Design review of a minibinder for a Burkholderia DUF1120 protein

An arginine on a loop marks one side of this site on the DUF1120 domain-containing protein from Burkholderia, offering both a positive charge and a long side chain to pack against. The site also includes hydrophobic strand and loop residues, several polar groups and a second arginine on a helix. The binder is a 63-residue minibinder.

Target sequence: MCAGLSLSGAALAADNCQVHAGHAQLDYGAQYRQSILGQPASALGYSLGKRLVSVNVVCKEPVRMAIFLRGNALNERAFRFGSQGILSVVTGDANLDGRPVALGSVEHAGQQLSEQAGKVSLHPRTGVVVLEQGVPATGSRLALQLELDPVIPRTSIEVLNNESLWSSSHIMELVPF

Starting binder sequence: SAEELIERSLEAVEAGEFLLYEDEDGRRAPVDPGAVLLSYRDEVDEERVAERFEEVYRRRAAQ

Backbone model:
């Protein structure tokens, strides 16, 4: 039994932009009850380890960019990791056309923006938009980092003793903003 | 509401049961209440959770 995450890139209006993730497959190794229980835990769950993945976007013509993560979700707040786990995703370190830029949270195009400094979380209904001085920025090349953190609920291991799948597939989607 | 869902999840953990949870498509399926609590971790007091669950975790580990 192996735990893994598949990440790929896609763009709406793919004629203009291409999205590339640094790793197509992340292997978290074999996971079984005894291995997980031997790790430090919070009251809520066991992290399988945070990993950084670079995402690069290249467009033929400059565009305002929003980035969403798509894939199986538990609810509007959390992506699934396998059948019982949660995948947490945080973005940061954004660079547009060679200059550092900020990120803001967005749920849909045209939404009034909530500027956030530093790292911004992705959720099933929440993406990030690239900002300069609080305004959506136009550019041709975007680089950013994703911090991926699959978490296994402590209850899945210790209360329900449930047989679970620990594999997920997700897509980074560029949306013109 | 988030408060109601968190409490339902806590109760399900204490009972050792799956939570019947409605997804975005309106489908209801059993889900680990701990996954729901993780999705609301920013609103959950982890010390309170640890206190409520200590006996549950201990009992289940003995089985």
């Amino acid at each position: 039994m192996c735990a893994g995450l598949s990440l790929s890139g896609a763009a709406l209006a793919a004629d203009n932009c291409q999205v590339h993730a640094g790793h197509a497959q992340l292997d978290y190794g074999a996971q079984y009850r005894q291995s997980i229980l031997g790790q430090p835990a919070s009251a809520l769950g066991y992290s399988l380890g945070k990993r950084l993945v670079s995402v690069n976007v290249v467009c033929k013509e400059p565009v305002r960019m929003a980035i969403f993560l798509r894939g199986n979700a538990l609810n509007e707040r959390a992506f699934r990791f396998g059948s019982q786990g949660i995948l947490s995703v945080v973005t940061g370190d954004a660079n547009l056309d060679g200059r550092p830029v900020a990120l803001g949270s967005v749920e849909h195009a045209g939404q009034q923006l909530s500027e956030q400094a530093g790292k911004v979380s992705l959720h099933p209904r929440t993406g990030v938009v690239v900002l300069e001085q609080g305004v959506p920025a136009t550019g041709s090349r975007l680089a950013l980092q994703l911090e991926l953190d699959p978490v296994i609920p402590r209850t899945s291991i210790e209360v329900l003793n449930n047989e679970s799948l620990w594999s997920s597939s997700h897509i980074m989607e560029l949306v013109p903003f | 509401s988030a408060e109601e869902l968190i409490e339902r999840s806590l109760e399900a953990v204490e009972a050792g049961e799956f939570l019947l949870y409605e997804d975005e498509d309106g489908r209801r399926a059993p889900v680990d209440p701990g996954a729901v609590l993780l999705s609301y971790r920013d609103e959950v007091d982890e010390e309170r959770v640890a206190e409520r669950f200590e006996e549950v975790y201990r009992r289940r580990a003995a089985q």

Every structure and outcome here comes from comparing computed predictions, and none is measured. Each variant is judged against the parent sequence, meaning the best design up to that point. All mutations are in the binder, as are all residues not identified as the target's.

1. The first variant combines L38I, E46Q, V56I and Y57F. Leu38 in helix 2 lies against target Leu44, Ile86, Val151 and Pro153. In helix 3, Glu46 touches target Leu44, Tyr57 meets target Arg154 and Glu158, and Val56 has no steady partner. By the model's reckoning, this is a far weaker binder than the parent sequence. It has no reliable bound position. A β-branched isoleucine may fit the hydrophobic patch poorly, although the mutations cannot be separated.

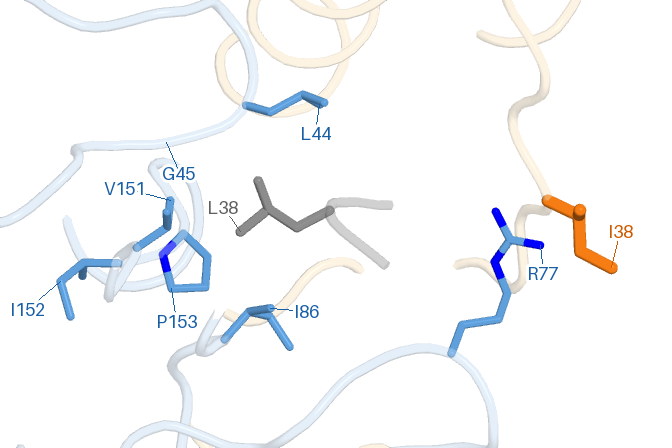
L38I overlaid on the parent's pose near target Leu44, Ile86, Val151 and Pro153, with the old side chain gray, the new one orange and target residues blue. Throughout, dashed lines are the polar contacts of just the one model drawn; the text counts only contacts that most of the models share.

2. D32E, S39Y, Y40V and V56E come together. Loop residue Asp32 hydrogen-bonds to target Gln84, Thr155 and Ser156. In helix 2, Ser39 bonds to target Asn75 and Arg77, and Tyr40 rests on that arginine. Should these mutations be made, recognition of the target is predicted to deteriorate sharply. The binder cannot be placed with confidence, perhaps because glutamate overshoots the bonds that aspartate makes.

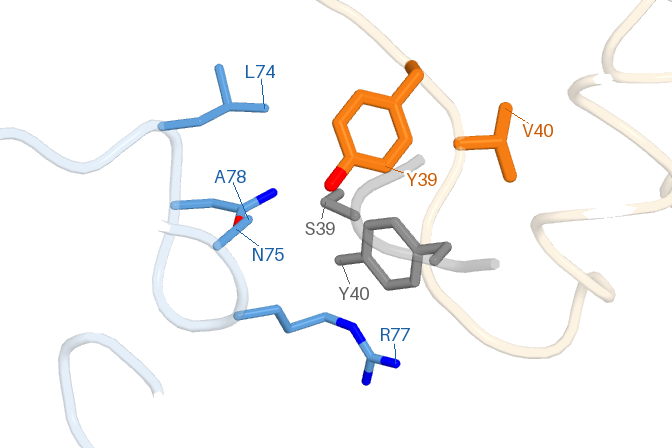
S39Y and Y40V overlaid on the parent's pose, beside target Leu74, Asn75 and Arg77.

3. This variant carries F18L, A35E, E43W and Y57R. Loop residue Phe18 grazes target Gln84. In helix 2, Ala35 lightly touches target Leu74, Gln84, Ile86 and Pro153, and Glu43 forms a salt bridge with target Arg77. The set makes for a much worse predicted binder. Glu35 gains a salt bridge to target Arg80, but the bridge at 43, the packing at 57 and Asp32's backbone bond to target Gln84 disappear. Those losses probably outweigh the gain.

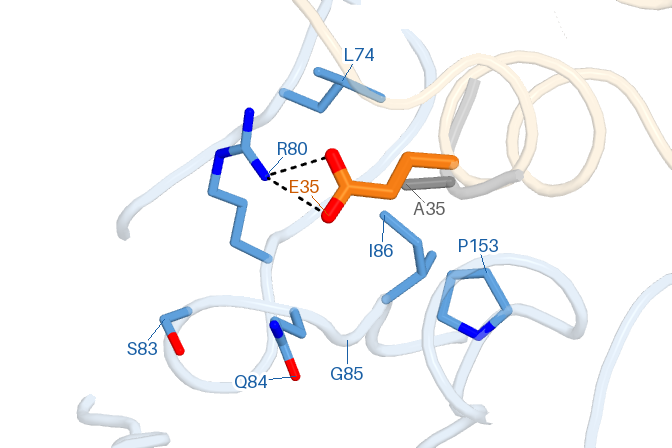
A35E among target Arg80, Gln84, Ile86 and Pro153.

4. E24L, S39R, A50E and Y57I alter the contacting Ser39 and Tyr57 along with two marginal residues. Loop residue Glu24 brushes target Asn75, Glu76 and Arg125, and Ala50 in helix 3 brushes target Ala43. This form is expected to grip the target far less tightly. No dependable complex emerges. One possible cause is repulsion between Arg39 and target Arg77.

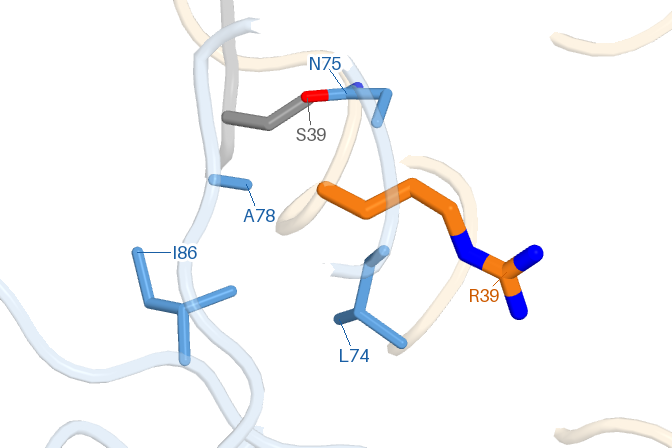
S39R beside target Leu74, Asn75, Ala78 and Ile86.

5. P33L, L38K, E46L and R60L span helices 2 and 3. Leu38 and Glu46 share target Leu44, Arg60 just reaches target Val159, and Pro33 makes no lasting contact. The thing to know about this combination is that it greatly weakens the modelled interaction. The binding geometry becomes uncertain, and burying lysine's charge in a hydrophobic patch is a plausible contributor.

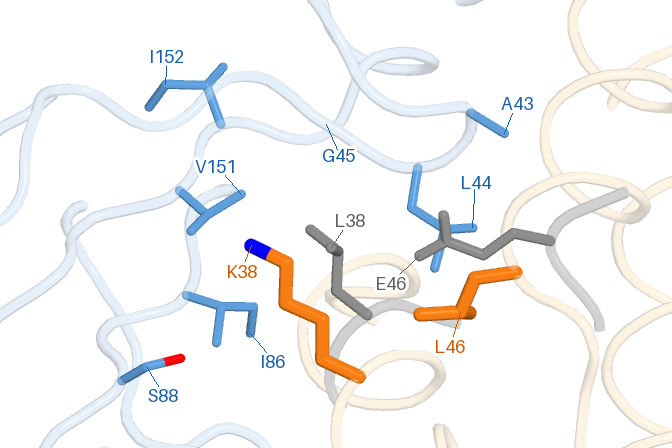
L38K and E46L overlaid on the parent's pose, near target Leu44, Ile86 and Val151.

6. F18W, Y21H, D32P and R41Q are next. Tyr21 in strand 1 packs against and hydrogen-bonds to target Asn75, while Arg41 in helix 2 skims target Leu44, Ser88 and Val151. Set against the parent sequence, the variant is a far weaker predicted binder. It finds no convincing placement. Proline cannot reproduce Asp32's side-chain hydrogen bonds, which may be part of the reason.

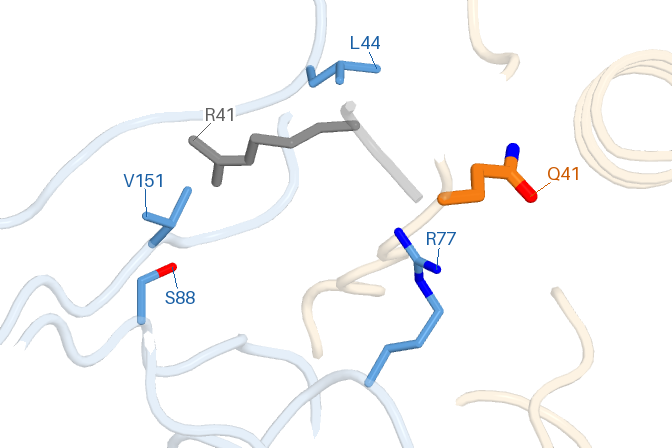
R41Q overlaid on the parent's pose, near target Leu44, Ser88 and Val151.

7. P33I alone replaces the proline at the start of helix 2, which has no steady contact with the target. By the model's reckoning, the result binds far more weakly than the parent sequence. Its bound position is unresolved, and direct contacts do not explain why. Proline often suits the first turn of a helix, so it may set the local backbone shape.

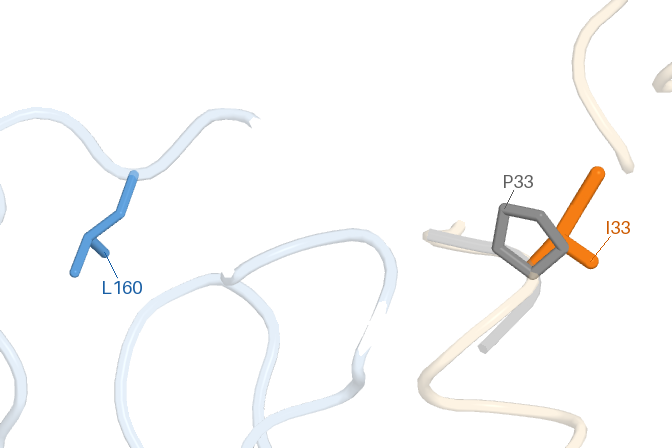
P33I shown with target Leu160.

8. F53Y adds a hydroxyl to a helix 3 ring that has no consistent target partner. Should it be made, recognition of the target is predicted to improve. Tyr53 packs against target Leu44, Arg154 and Thr155, while Tyr21 loses its hydrogen bond to target Asn75. The added packing probably helps, although no hydrogen bond to the target explains the preference for tyrosine. F53Y is carried into the parent sequence.

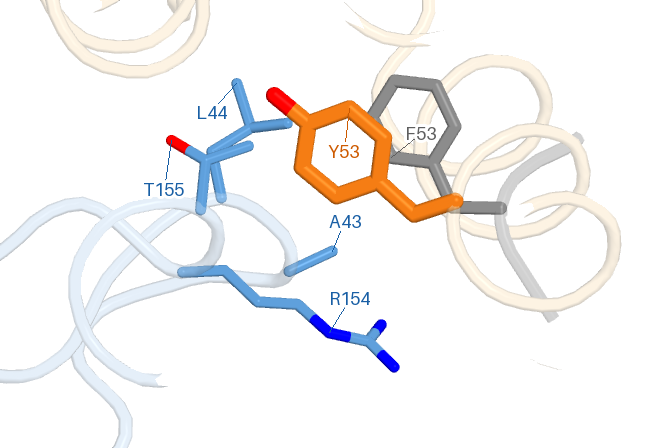
F53Y beside target Ala43, Leu44, Arg154 and Thr155.

9. S9T, V31S and G34F accompany the reversal Y53F. Ser9 in helix 1 has no stable contact, Val31 in strand 2 rests on target Leu74, and Gly34 in helix 2 grazes target Pro153 and Thr155. Together they make for a much worse computed binder. The binder shifts, and Phe34 takes up the contacts Tyr53 had, leaving Phe53 with only target Arg154. Arg41 gains a salt bridge to target Asp149, but position 31 loses target Leu74 and Asp32 loses target Gln84. The bulk at 34 may force this rearrangement.

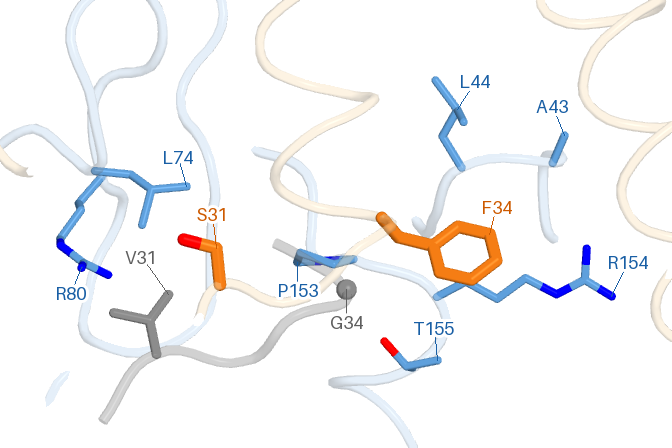
G34F and V31S with target Leu44, Leu74, Arg154 and Thr155.

10. S39W alone puts a large ring in place of the serine that bonds to target Asn75 and, through its backbone, target Arg77. This form is predicted to grip the target less tightly. Trp39 keeps the backbone bond and packs against target Leu74, Ala78 and Ile86, but the bond to the asparagine goes. The binder also moves, drawing Leu38 off target Pro153 and Val13 off target Thr155. In this sequence, accommodating the ring seems to cost more than it returns.

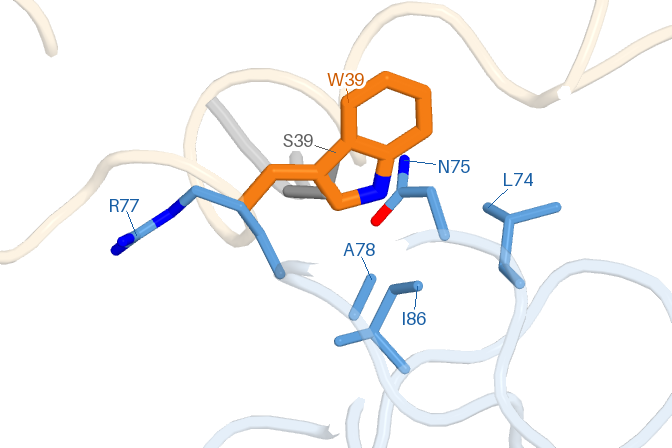
S39W among target Leu74, Asn75, Arg77, Ala78 and Ile86.

11. D32F, A35R, L37Q and E43R run from the loop along helix 2. Leu37 only brushes target Leu44 and Ala35 sits close to target Pro153, while Asp32 holds its hydrogen bonds and Glu43 pairs with target Arg77. The thing to know here is that the predicted interaction weakens severely. No trustworthy pose remains. Lost hydrogen bonds, crowding at 35 and a positive charge facing target Arg77 could each contribute.

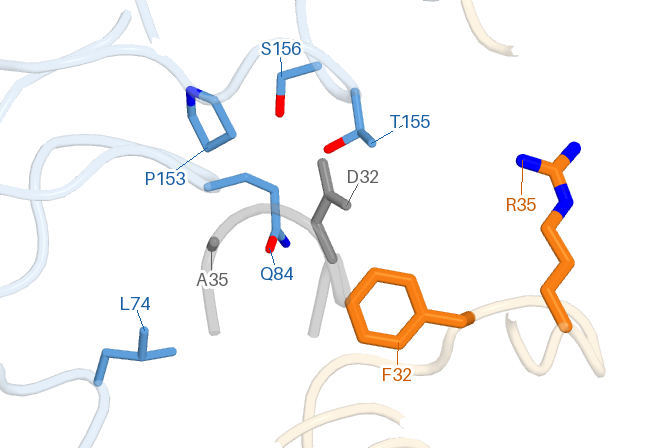
A35R and D32F overlaid on the parent's pose, near target Gln84, Pro153, Thr155 and Ser156.

12. F18P, A35Y, R41P and E43D are combined. In the parent sequence, Arg41 hydrogen-bonds to target Ser88, Glu43 keeps its salt bridge, and Phe18 and Ala35 make only glancing contacts. Set against that sequence, the variant is a far weaker modelled binder. It cannot be placed reliably. Proline within helix 2 probably distorts it, and tyrosine may be too large for position 35.

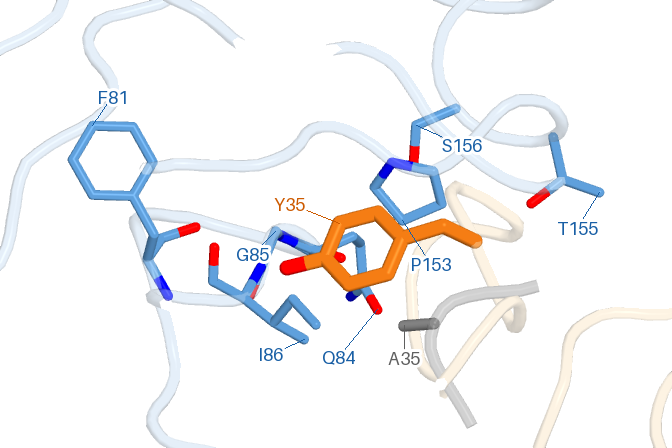
A35Y overlaid on the parent's pose, near target Phe81, Gln84, Ile86 and Pro153.

13. D32A alone removes the carboxylate that hydrogen-bonds to target Thr155 and Ser156, from a residue that also lies against target Gln84. By the model's reckoning, this is a far weaker binder than the parent sequence. No well-defined complex forms. The single mutation shows that the aspartate matters here, probably through those bonds and perhaps by stabilizing the start of helix 2.

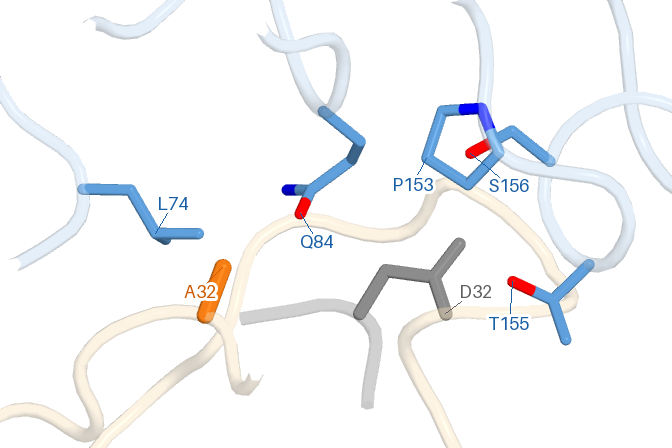
D32A overlaid on the parent's pose, beside target Gln84, Thr155 and Ser156.

14. F18L, V36I, S39D and Y53G come as a set. Val36 in helix 2 skims target Leu74, Ser39 bonds to the same target loop, and Tyr53 lies across target Leu44, Arg154 and Thr155. Should these mutations be made, recognition is expected to deteriorate greatly. The new contacts cannot be assigned with confidence. Glycine removes the ring and may loosen helix 3, while aspartate may sit poorly near target Leu74.

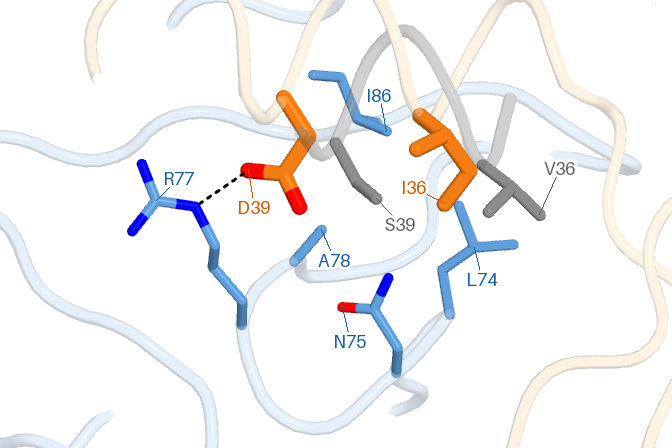
S39D and V36I beside target Leu74, Asn75, Arg77 and Ile86.

15. S39W returns with E43Y, E54D and Y57L. Ser39 bonds to target Asn75 and Arg77, Glu43 pairs with target Arg77, and in helix 3 Glu54 pairs with target Arg154, which Tyr57 also touches. Against the target, the combination makes for a better predicted binder. Trp39 now packs against target Leu74 and Gln84, bonding to the latter's backbone and, through its own backbone, to target Asn75. Tyr43 lies against target Asn75 and Arg77 and bonds to the backbone of target Glu76. Asp54 retains the salt bridge, Leu57 makes little contact, and Ala35 and Leu37 pack more closely as Asp32 releases target Gln84. Since S39W alone is unfavorable, the gain depends on at least one companion, plausibly Tyr43 a helical turn away. All four mutations join the parent sequence.

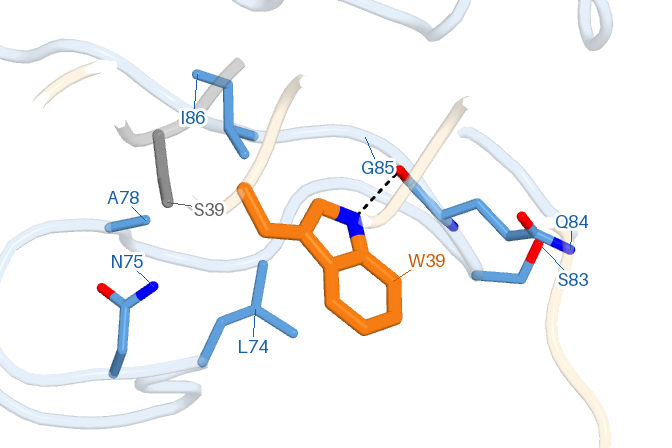
S39W among target Leu74, Asn75, Gln84 and Ile86.

16. W39A, Y43E, Y53F and D54E change the two rings on the target loop around Asn75 and the two helix 3 residues contacting target Arg154. This form is computed to grip the target far less tightly. The binder shifts, Ala39 scarcely reaches the target, and Ala35 loses its packing. Glu43 and Glu54 both form salt bridges, and Phe53 packs against target Leu44, Arg154 and Thr155, so the missing helix 2 rings are the likelier cause.

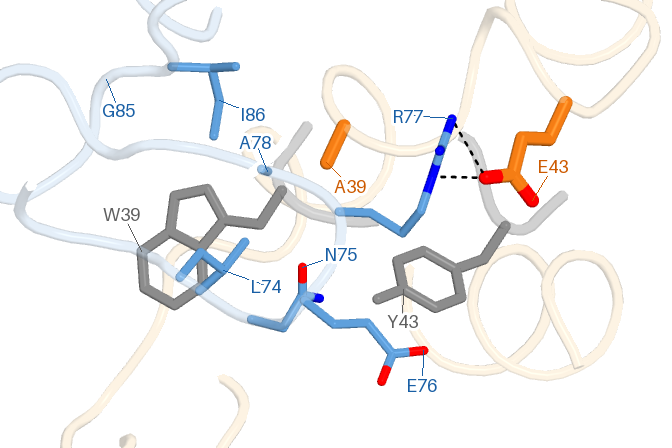
W39A and Y43E with target Leu74, Asn75, Glu76 and Arg77.

17. D42N, Y43K, E46A and L57R are made together. Asp42 in helix 2 forms a salt bridge with target Arg77, against which Tyr43 also lies. Glu46 touches target Ala43 and Leu44, and Leu57 grazes target Arg154. The thing to know about this set is that it greatly weakens the predicted interaction. The binder has no settled placement. Every mutation makes it more positive, which probably suits a site with two arginines poorly.

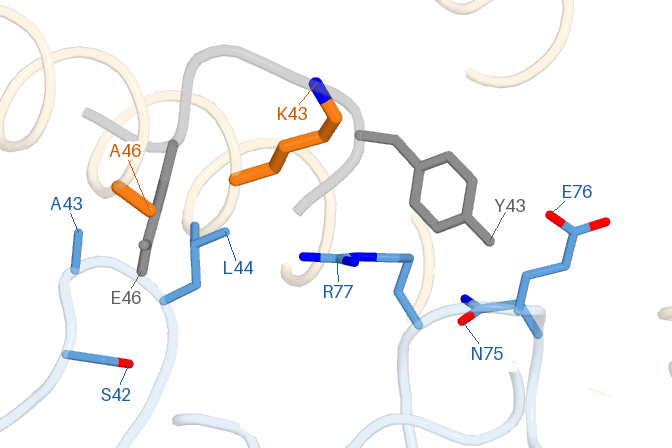
Y43K and E46A overlaid on the parent's pose, near target Ala43, Leu44, Asn75 and Arg77.

The best design overall is variant 15, which carries S39W, E43Y, F53Y, E54D and Y57L. It is predicted to bind far better than the starting design, and its interface is modelled with confidence.

Final binder sequence: SAEELIERSLEAVEAGEFLLYEDEDGRRAPVDPGAVLLWYRDYVDEERVAERYDEVLRRRAAQ

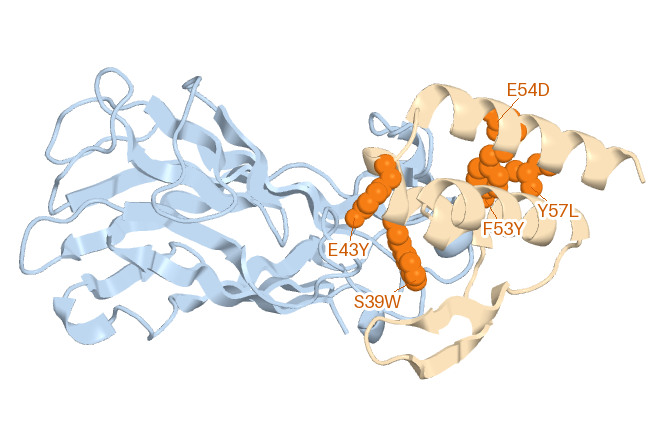
The whole final complex, with the target pale blue, the binder pale orange and side chains that differ from the start as orange spheres.

The predictions favor an interface built on helix 2. Leu38 covers the target's hydrophobic patch of Leu44, Ile86, Val151, Ile152 and Pro153, with a small Ala35 fitting closely beside it and Arg41 bonding to target Ser88. Trp39 and Tyr43 combine aromatic packing with hydrogen bonds to the target's backbone, though their benefit appears only within a group of mutations. Just ahead of these residues, Asp32 and Pro33 are worth keeping, since replacing either alone is very costly in the sequences tested.

Helix 3 supports this surface by packing Glu46, Val49 and Ala50 around target Leu44, and tyrosine is preferred to phenylalanine at 53. Each of the two target arginines receives an acid and a ring: Asp42 and Tyr43 for target Arg77, and Asp54 and Tyr53 for target Arg154. On the less certain evidence of combined mutations, the predictions argue against bulk at 34 or 35, isoleucine or lysine at 38, proline in the middle of helix 2, and added positive charge facing either arginine.